# Reading the interface of a nanobody designed against Protein C10

The surface this nanobody covers on Protein C10, from Aspidochirotida, is mostly helical. It combines a greasy stretch of methionine, phenylalanine and proline with polar and charged side chains nearby. The starting binder, a 125-residue VHH, meets it with all three CDRs and several framework aromatics.

Target sequence: MSLHMEPKLSLEDTKAALTDILDALLAPANKEKLDDARKVAGNDMMKMMHHVFPLVTKIQQEVIQKHGFGSEGEDAIKFVQTVRQYEIQDAEVAQLALRLKSNFLPPHPTMAPPQTP

Starting binder: QVQLQESGGGLVQAGGSLRLSCAASGRTLWNWAWGWFRQAPGKEREFVAAISQLFDFRKYVDSVKGRFTISRDNSKNTVYLEMNSLKPEDTAVYYCGAVYLDDKKKEPKNGYHYWGQGTQVTVSS

This is the structural model for those sequences.
Amino acid sequence: MSLHMEPKLSLEDTKAALTDILDALLAPANKEKLDDARKVAGNDMMKMMHHVFPLVTKIQQEVIQKHGFGSEGEDAIKFVQTVRQYEIQDAEVAQLALRLKSNFLPPHPTMAPPQTP
Amino acid sequence: QVQLQESGGGLVQAGGSLRLSCAASGRTLWNWAWGWFRQAPGKEREFVAAISQLFDFRKYVDSVKGRFTISRDNSKNTVYLEMNSLKPEDTAVYYCGAVYLDDKKKEPKNGYHYWGQGTQVTVSS
């Protein structure tokens, strides 16, 4: 068993942070950029990683700074660790986390690359 | 500036196992997403597996689920693909791909994605 680590946020604050991230992904300016990026990427996972992942990550990082995290990569990892600790124990956190992760999936979960480049 | 080096390919009989490695040169990988891709002769490159540090995200193409496992060792800046129960249709050149999720730009570089040179996997029937 690892050393006991205090979560950065309480359970309720973690739900609030996840909800704020999901809301930010749906904000008109962000949604427009994400929709455009998803159109470019289609079902190609490398293009998803190139065009979509950076946008979702940027939005997440901006939101968690409002929830007491810094802008460093270690802060992003601490946020993910906090979510992971609660999602095992709390069904609402698990559902919110699943919704966030779905933003990294192409439209068809069973993926081959497009037949043409 | 960043280079990916694949290793671990080879010839194996059907039902066998191989472990592919993709080692990256450079700094921490907290903001990277990694993928394995493969290209069989006469076919288009296809996605095999992906992993991201920031989201505890792992995704596989359906044809390899339950047989392949992607993993990461941050201390070695290396991503692995453990391939079990190999089939002749897994024969391909396997490529590691990585995307750098840059949250700070001081100078644009050659984009935010990198490919390795590939490693051959051949599964004999």
């Amino acid at each position: 068993m690892s050393l006991h680590m205090e979560p950065k946020l309480s359970l309720e604050d973690t739900k609030a942070a996840l909800t704020d991230i999901l809301d930010a992904l749906l904000a008109p300016a962000n949604k427009e950029k994400l929709d455009d990026a998803r159109k470019v990427a289609g079902n190609d996972m490398m293009k998803m990683m190139h065009h979509v992942f950076p946008l979702v990550t940027k939005i997440q990082q901006e939101v968690i700074q409002k929830h007491g995290f810094g802008s460093e990569g270690e802060d992003a990892i601490k946020f993910v660790q906090t979510v992971r600790q609660y999602e095992i124990q709390d069904a609402e956190v698990a559902q919110l986390a699943l919704r966030l992760k779905s933003n990294f999936l192409p439209p068809h979960p069973t993926m081959a690359p497009p037949q043409t480049p | 500036q960043v280079q990916l080096q694949e290793s671990g390919g080879g010839l194996v009989q059907a039902g066998g196992s191989l472990r592919l490695s993709c080692a990256a040169s450079g700094r921490t990988l907290w903001n990277w997403a990694w993928g394995w891709f493969r290209q069989a002769p006469g076919k288009e490159r296809e996605f095999v597996a992906a992993i991201s540090q920031l989201f505890d995200f792992r995704k596989y193409v359906d044809s390899v689920k339950g047989r392949f496992t992607i993993s990461r060792d941050n201390s070695k800046n290396t991503v692995y693909l453990e391939m079990n129960s190999l089939k002749p249709e897994d024969t391909a050149v396997y490529y590691c791909g990585a995307v750098y999720l840059d949250d700070k730009k001081k100078e644009p570089k050659n984009g935010y994605h990198y490919w390795g040179q590939g490693t051959q996997v051949t599964v004999s029937s």

Every structure and outcome here is a computed prediction, and no binding measurements are involved. Numbering is sequential along each chain, without an antibody scheme. Each trial applies several swaps together to the parent sequence, meaning the best design so far, so assigning credit takes caution.

## Trial 1: Leu54Val, Phe57Tyr, Val99Leu

In the binder's CDR2, Leu54 rests on target Ala76, and Phe57 on target Phe104 and Leu105. Val99 in CDR3 touches target Met49. The variant is predicted to bind worse, and the parent sequence stays. No reliable binding arrangement emerges, so there are no new contacts to read. A hydroxyl at 57 or a longer side chain at 99 might fit these nonpolar spots poorly.

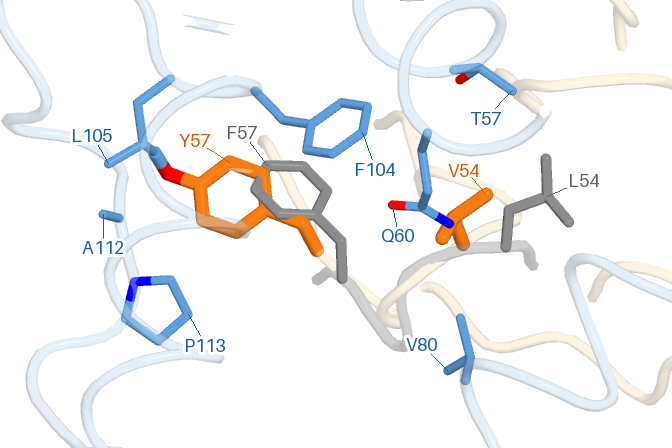
Phe57Tyr and Leu54Val near target Thr57, Val80, Phe104 and Leu105, with old side chains gray, new ones orange and target residues blue. Throughout, dashed lines are the polar contacts of just the one model drawn; the discussion ignores those that don't recur across predictions.

## Trial 2: Trp30Ser, Asn110Leu

CDR1's Trp30 lies against target Gly73 and Ile77, while CDR3's Asn110 has no consistent partner. The modelled interface improves, and both swaps enter the parent sequence.

Ser30 sits against target Gly73 and Glu74, and Leu110 covers target Pro54. Binder Leu54 also reaches target Thr57, and the backbone of binder Gly111 hydrogen-bonds to target His50. Leucine against a proline ring is a plausible source of the gain, and the bulky tryptophan appears dispensable.

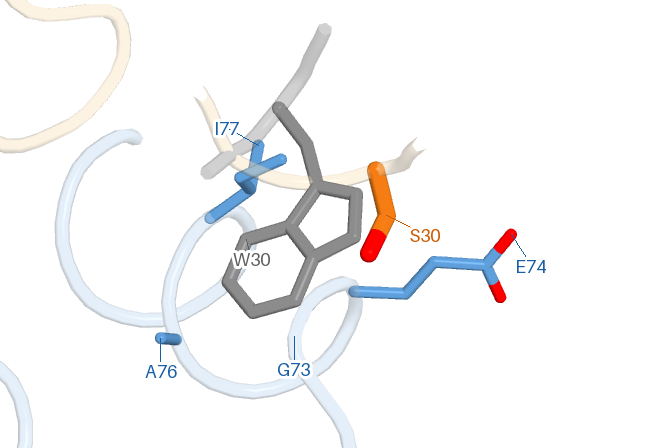
Trp30Ser beside target Gly73, Glu74, Ala76 and Ile77.

## Trial 3: Ser30Thr, Gly35Pro, Phe55Ala

Binder Ser30 contacts target Gly73 and Glu74, Gly35 grazes target Met49, and CDR2's Phe55 nestles against target Gln60, Leu100 and Phe104. This set is predicted to be severely damaging and is dropped. The model cannot place the variant with confidence. Alanine gives up most of a hydrophobic anchor, and proline may distort the strand at 35; either could be responsible.

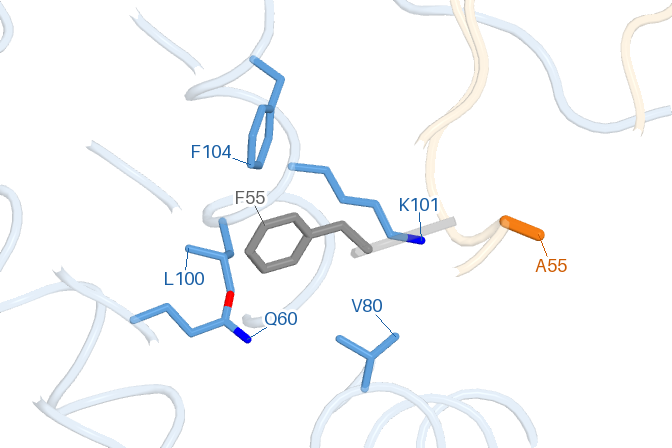
Phe55Ala, with the variant laid onto the parent's pose, near target Gln60, Leu100 and Phe104.

## Trial 4: Arg58Trp, Asp103Glu

The binder's Arg58 makes no lasting contact. Its Asp103, in CDR3, forms a salt bridge with target Lys58 and a backbone hydrogen bond to Gln61, though it lies near the like-charged Glu62. The pair is predicted to bind worse, so neither is kept.

Trp58 finds no partner, and Glu103 only brushes target Ser71 and Gly73. The binder shifts, losing contacts from Ser30, Phe55 and Phe57. Keeping the charge does not keep the salt bridge, perhaps because glutamate's extra length changes the geometry.

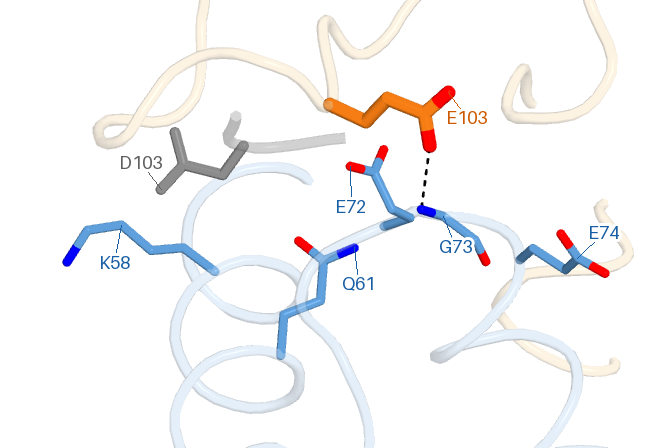
Asp103Glu with target Lys58, Gln61, Glu72 and Gly73.

## Trial 5: Trp34Gln, Leu54Asn, Leu110Phe

Binder Trp34 hardly reaches target Met49, Leu54 lies on target Thr57 and Ala76, and Leu110 covers target Pro54. With these swaps the modelled interface deteriorates, and the parent sequence stands.

All three new side chains make only glancing contact. The binder moves, and its Leu101 comes off target Pro54. Asparagine probably suits the site at 54 less than an aliphatic group does, and phenylalanine does not reproduce leucine's fit at 110.

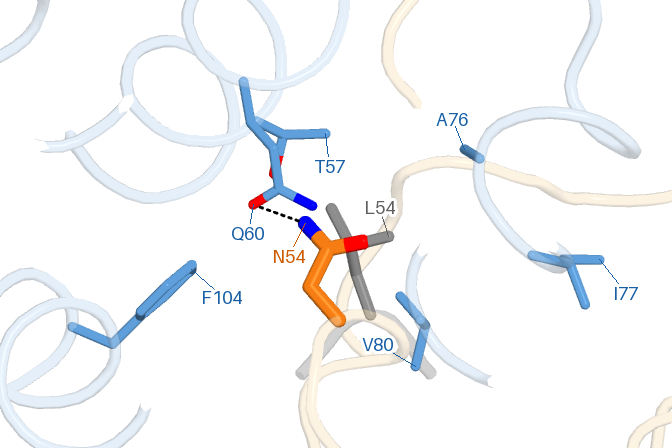
Leu54Asn among target Thr57, Gln60, Ala76 and Val80.

## Trial 6: Asn31Thr, Asp102Trp, Gly111Ser

In the binder, Asn31 skims target Thr57, Gln61 and Gly73. Asp102 hydrogen-bonds to the backbone of target Gly73, close to acidic Glu72, and Gly111 bonds through its backbone to target His50. The variant is predicted to bind far worse and is discarded. It has no dependable docked position. Tryptophan may crowd a small polar site, or CDR3 may need glycine's flexibility.

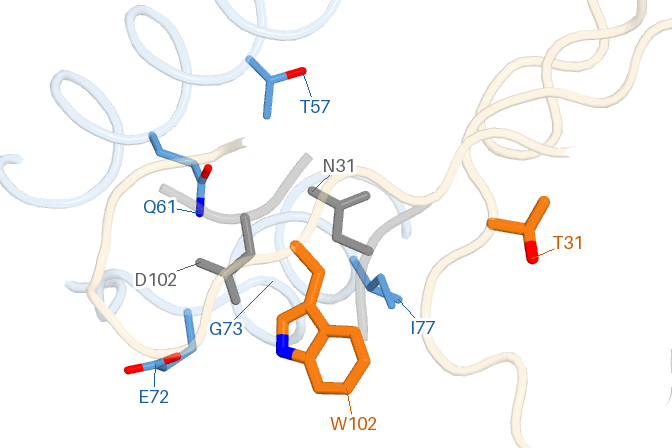
Asp102Trp and Asn31Thr near target Thr57, Gln61, Glu72 and Gly73.

## Trial 7: Ala33Ile, Gly111Tyr

These swaps enlarge two small binder residues: Ala33, which sits against target Phe53, and Gly111, the backbone partner of target His50. The modelled interface deteriorates sharply, leaving the parent sequence unchanged. No convincing complex forms. Where even alanine reaches the target's ring, isoleucine may be too large, though tyrosine could share the blame.

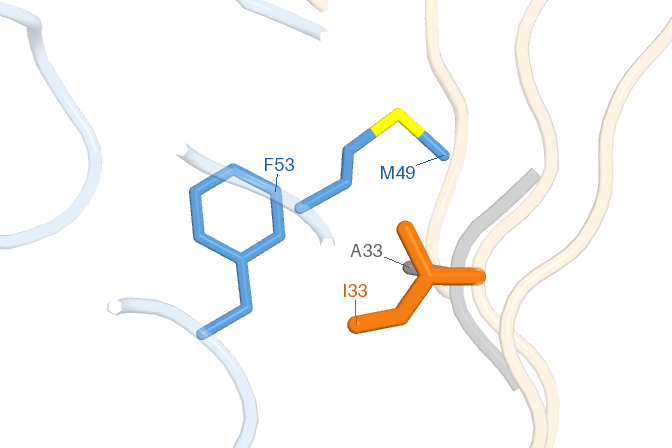
Ala33Ile facing target Met49 and Phe53.

## Trial 8: Val99Thr, Leu101Met, Asp102Asn

All three lie in CDR3. Val99 touches target Met49, Leu101 spans target Phe53, Pro54 and Thr57, and Asp102 bonds to the target's Gly73 backbone. The combination is predicted to be damaging and is not carried forward.

Thr99 scarcely meets Met49, and Met101 retains only Phe53. Asn102 sheds the charge near target Glu72, contacts Thr57 and hydrogen-bonds to Gln61. The lost hydrophobic packing seems to outweigh that polar gain.

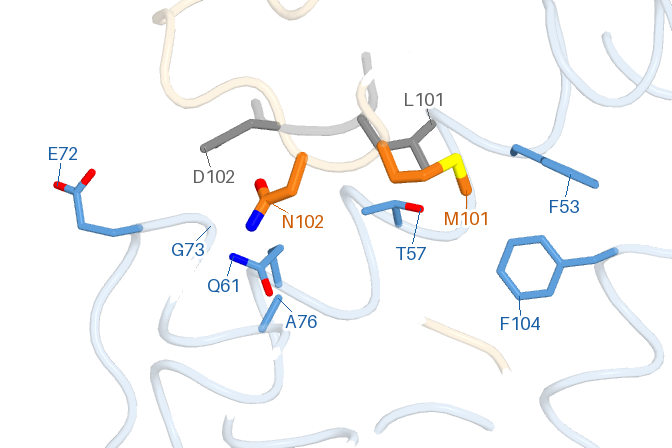
Leu101Met and Asp102Asn near target Phe53, Thr57, Gln61 and Glu72.

## Trial 9: Val99Ile, Asp103Lys

Binder Val99 rests on target Met49, and Asp103 pairs with target Lys58. The result is predicted to bind worse, and the parent sequence is retained.

Ile99 and binder Leu110 both add contact with target His50, but Lys103 merely grazes target Ser71. The salt bridge disappears, along with Gly111's hydrogen bond and Leu101's contact with target Thr57. Repulsion from target Lys58 may contribute, although isoleucine could also disturb the loop.

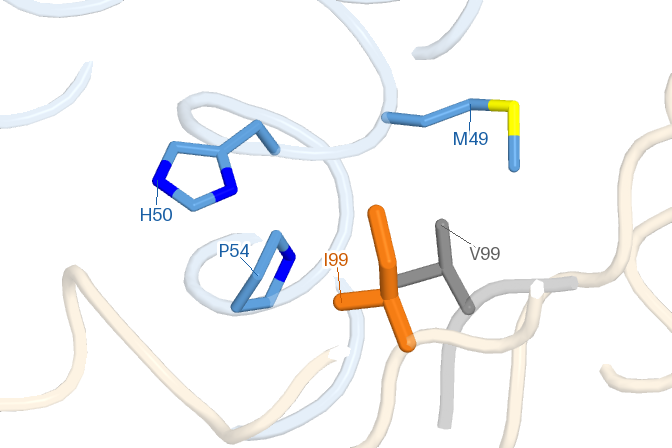
Val99Ile beside target Met49, His50 and Pro54.

## Trial 10: Leu54Ile, Leu110Phe, Gly111Tyr

Binder Leu54 contacts target Thr57 and Ala76, Leu110 contacts target Pro54, and Gly111 bonds to target His50. Here the modelled interface deteriorates, so the swaps are set aside.

Ile54 keeps only Ala76. Tyr111 lies against His50 and Pro54 and bonds to the His50 backbone, while Phe110 loses steady contact. The binder repositions, pulling its Leu101 off Pro54 and Ser30 off target Gly73. The tyrosine seems to gain its contacts at its neighbors' expense.

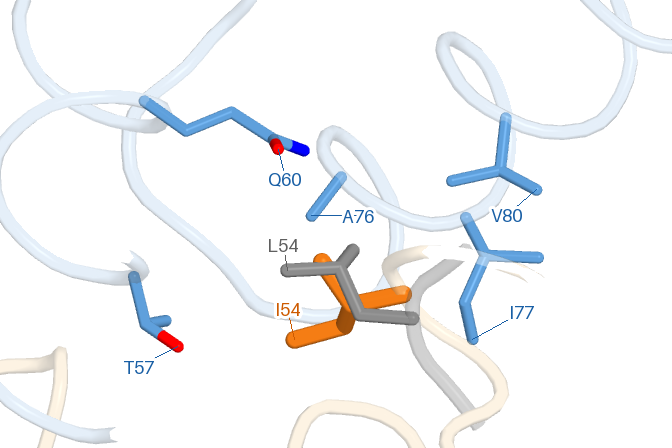
Leu54Ile with target Thr57, Gln60, Ala76 and Ile77.

## Trial 11: Gly35Arg, Phe55His, Leu101Met

The binder's Gly35 is just within reach of target Met49. Phe55 meets target Gln60, Leu100 and Phe104, and Leu101 covers target Phe53, Pro54 and Thr57. Together the swaps are predicted to be highly damaging, and none is kept. The binder's placement becomes uncertain. Arginine and histidine both bring polarity to largely hydrophobic surroundings, which may explain it.

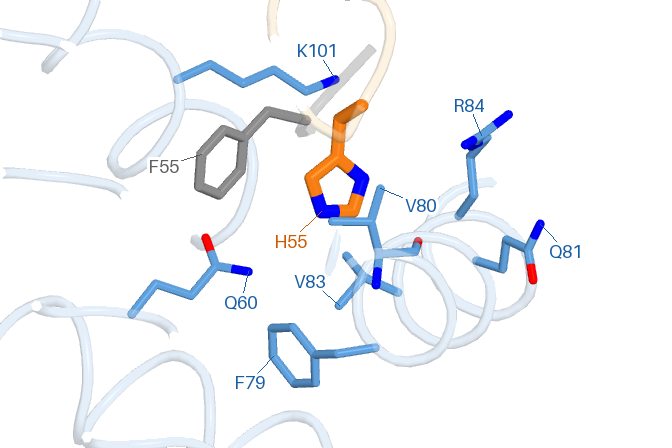
Phe55His, with the variant laid onto the parent's pose, near target Gln60, Val80, Arg84 and Lys101.

## Trial 12: Phe55Tyr, Leu101Ile, Gly111Phe

Binder Phe55 leans on target Gln60, Leu100 and Phe104, Leu101 on the patch around target Phe53, and Gly111 bonds to target His50. This variant is predicted to bind much worse, so the parent sequence holds. With no trustworthy complex, contacts cannot explain why. The hydroxyl at 55, altered branching at 101 and bulk at 111 are all candidates.

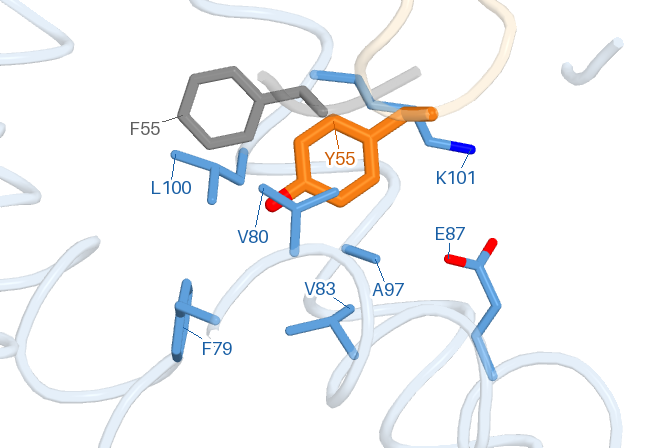
Phe55Tyr near target Phe79, Val80, Val83 and Leu100.

## Trial 13: Phe57Trp, Lys106Pro

Binder Phe57 sits among target Phe53, Phe104 and Leu105, whereas Lys106 in CDR3 has no regular partner. The modelled interface deteriorates, and the pair is dropped.

Trp57 keeps those contacts and adds target Met45, while Pro106 stays unengaged. The contacts therefore do not account for the result. Proline might constrain CDR3 unfavorably, or the larger ring might fit with strain.

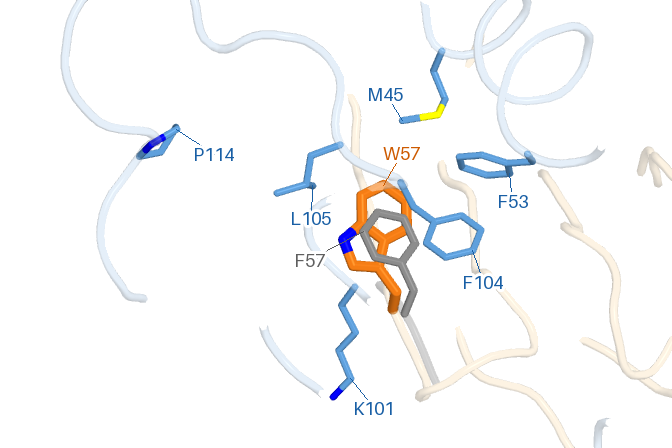
Phe57Trp among target Met45, Phe53, Phe104 and Leu105.

## Trial 14: Phe55Leu, Asp103Leu, His113Phe

Binder Phe55 touches target Gln60, Leu100 and Phe104. Asp103 has its salt bridge to target Lys58, near Glu62, and CDR3's His113 hydrogen-bonds to target His50. The set is predicted to be advantageous, and all three join the parent sequence.

In a shifted pose, binder Leu55 settles against target Phe53, Val56, Thr57 and Phe104. Leu103 lies on target Thr57 and Gln61, with a backbone bond to Lys58, and Phe113 covers target Met46, Met49 and His50. Binder Leu54 gains target Ile77 and a backbone bond to Gln60, and Asp56 reaches target Val80, though Ser30 leaves Gly73. Broader nonpolar packing apparently repays the lost side-chain bonds.

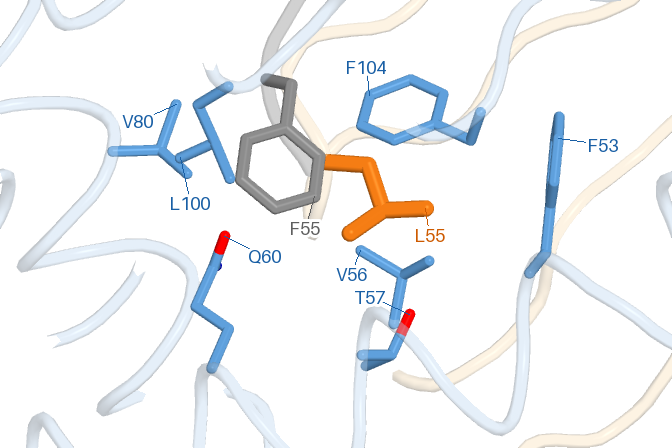
Phe55Leu against target Phe53, Val56, Thr57 and Phe104.

## Trial 15: Leu55Trp, Asp56Glu, Glu107Leu

Binder Leu55 occupies the site by target Phe53 and Phe104. Asp56 forms salt bridges with target Arg84 and Lys101, and Glu107 is unengaged. The variant is predicted to bind far worse and goes no further.

Trp55 moves toward target Phe79, Val80, Val83, Leu100 and Lys101, keeping Phe104, and Leu107 finds target Lys58. However, Glu56 loses both salt bridges, and binder Leu54 loses its bond to target Gln60. The large ring or the longer acid probably pulls CDR2 out of register.

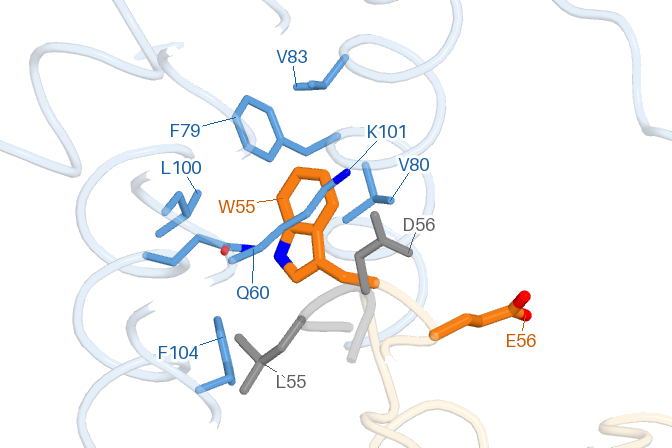
Leu55Trp and Asp56Glu, with the old binder laid onto the new pose, near target Val80, Leu100, Lys101 and Phe104.

## Trial 16: Gln53Glu, Leu54Val, Lys106Arg

CDR2's Gln53 brushes target Ile77 and Val80. Leu54 contacts target Thr57, Gly73, Ala76 and Ile77, and Lys106 has no steady partner. This design is predicted to bind better and becomes the parent sequence.

Glu53 now rests on Ile77, Val54 keeps Ala76 and the backbone bond to target Gln60, and Arg106 remains free. Binder Asp56 adds a backbone bond to target Lys101, Phe37 gains target Met49, and Lys59 gains target Met45, while Lys105 loses a backbone bond to target Lys58. The smaller valine may let CDR2 settle, but it also appeared in trial 1, so any benefit seems to depend on context.

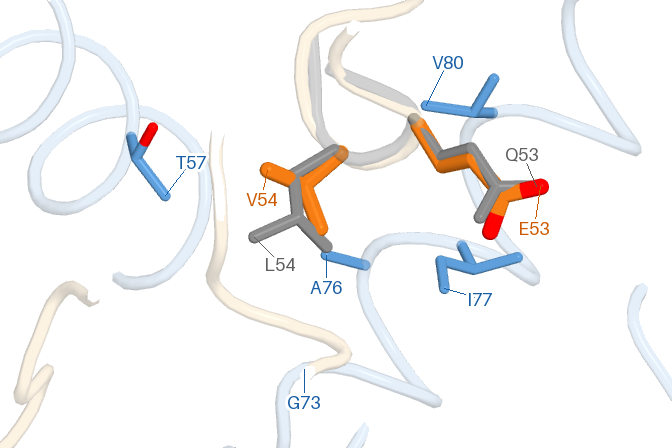
Leu54Val and Gln53Glu near target Thr57, Ala76, Ile77 and Val80.

## Trial 17: Asn31Ser, Trp34Phe, Val99Ile

Binder Asn31 hydrogen-bonds to the backbone of target Gly73. Trp34 lightly touches target Met49, and Val99 rests against it. The swaps are predicted to be damaging and are left out.

Ser31 loses the bond, perhaps being too short, and Phe34 stays marginal. Ile99 again adds target His50, but binder Leu110 loses target Leu55. As in trial 9, isoleucine's extra contact comes with a loss elsewhere in CDR3.

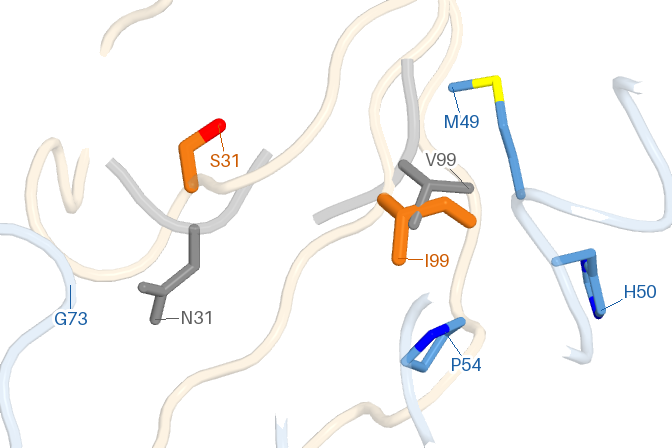
Val99Ile and Asn31Ser with target Met49, His50, Pro54 and Gly73.

## What this target wants from a binder

The best design comes from trial 16 and carries Trp30Ser, Gln53Glu, Leu54Val, Phe55Leu, Asp103Leu, Lys106Arg, Asn110Leu and His113Phe. It is predicted to bind far better than the start, with a confidently modelled interface.

Final binder: QVQLQESGGGLVQAGGSLRLSCAASGRTLSNWAWGWFRQAPGKEREFVAAISEVLDFRKYVDSVKGRFTISRDNSKNTVYLEMNSLKPEDTAVYYCGAVYLDLKKREPKLGYFYWGQGTQVTVSS

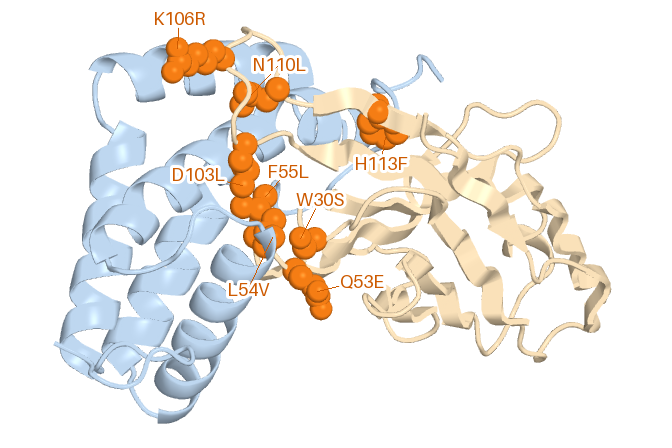
The final complex, with the target pale blue, the binder pale orange and side chains that differ from the start as orange spheres.

The predictions favor close-fitting hydrophobic coverage. Binder Phe37, Phe47, Val99, Phe113 and Trp115 cover target Met45, Met46 and Met49. Binder Leu55 and Phe57 meet target Phe53 and Phe104, while leucines at 101, 103 and 110 line the helix from target Pro54 to Gln61.

They also favor a few well-placed polar groups: binder Asp56 between target Arg84 and Lys101, Asn31 at the target's Gly73 backbone, and the backbone of Val54 at target Gln60.

No swap was tested alone, so the warnings are inferences. The predictions argue against alanine, histidine, tyrosine or tryptophan at binder position 55, glutamate at 56, glutamate or lysine at 103, and phenylalanine at 110. They also favor keeping Val99 and Leu101, and avoiding added bulk at Ala33, Gly35 and Gly111.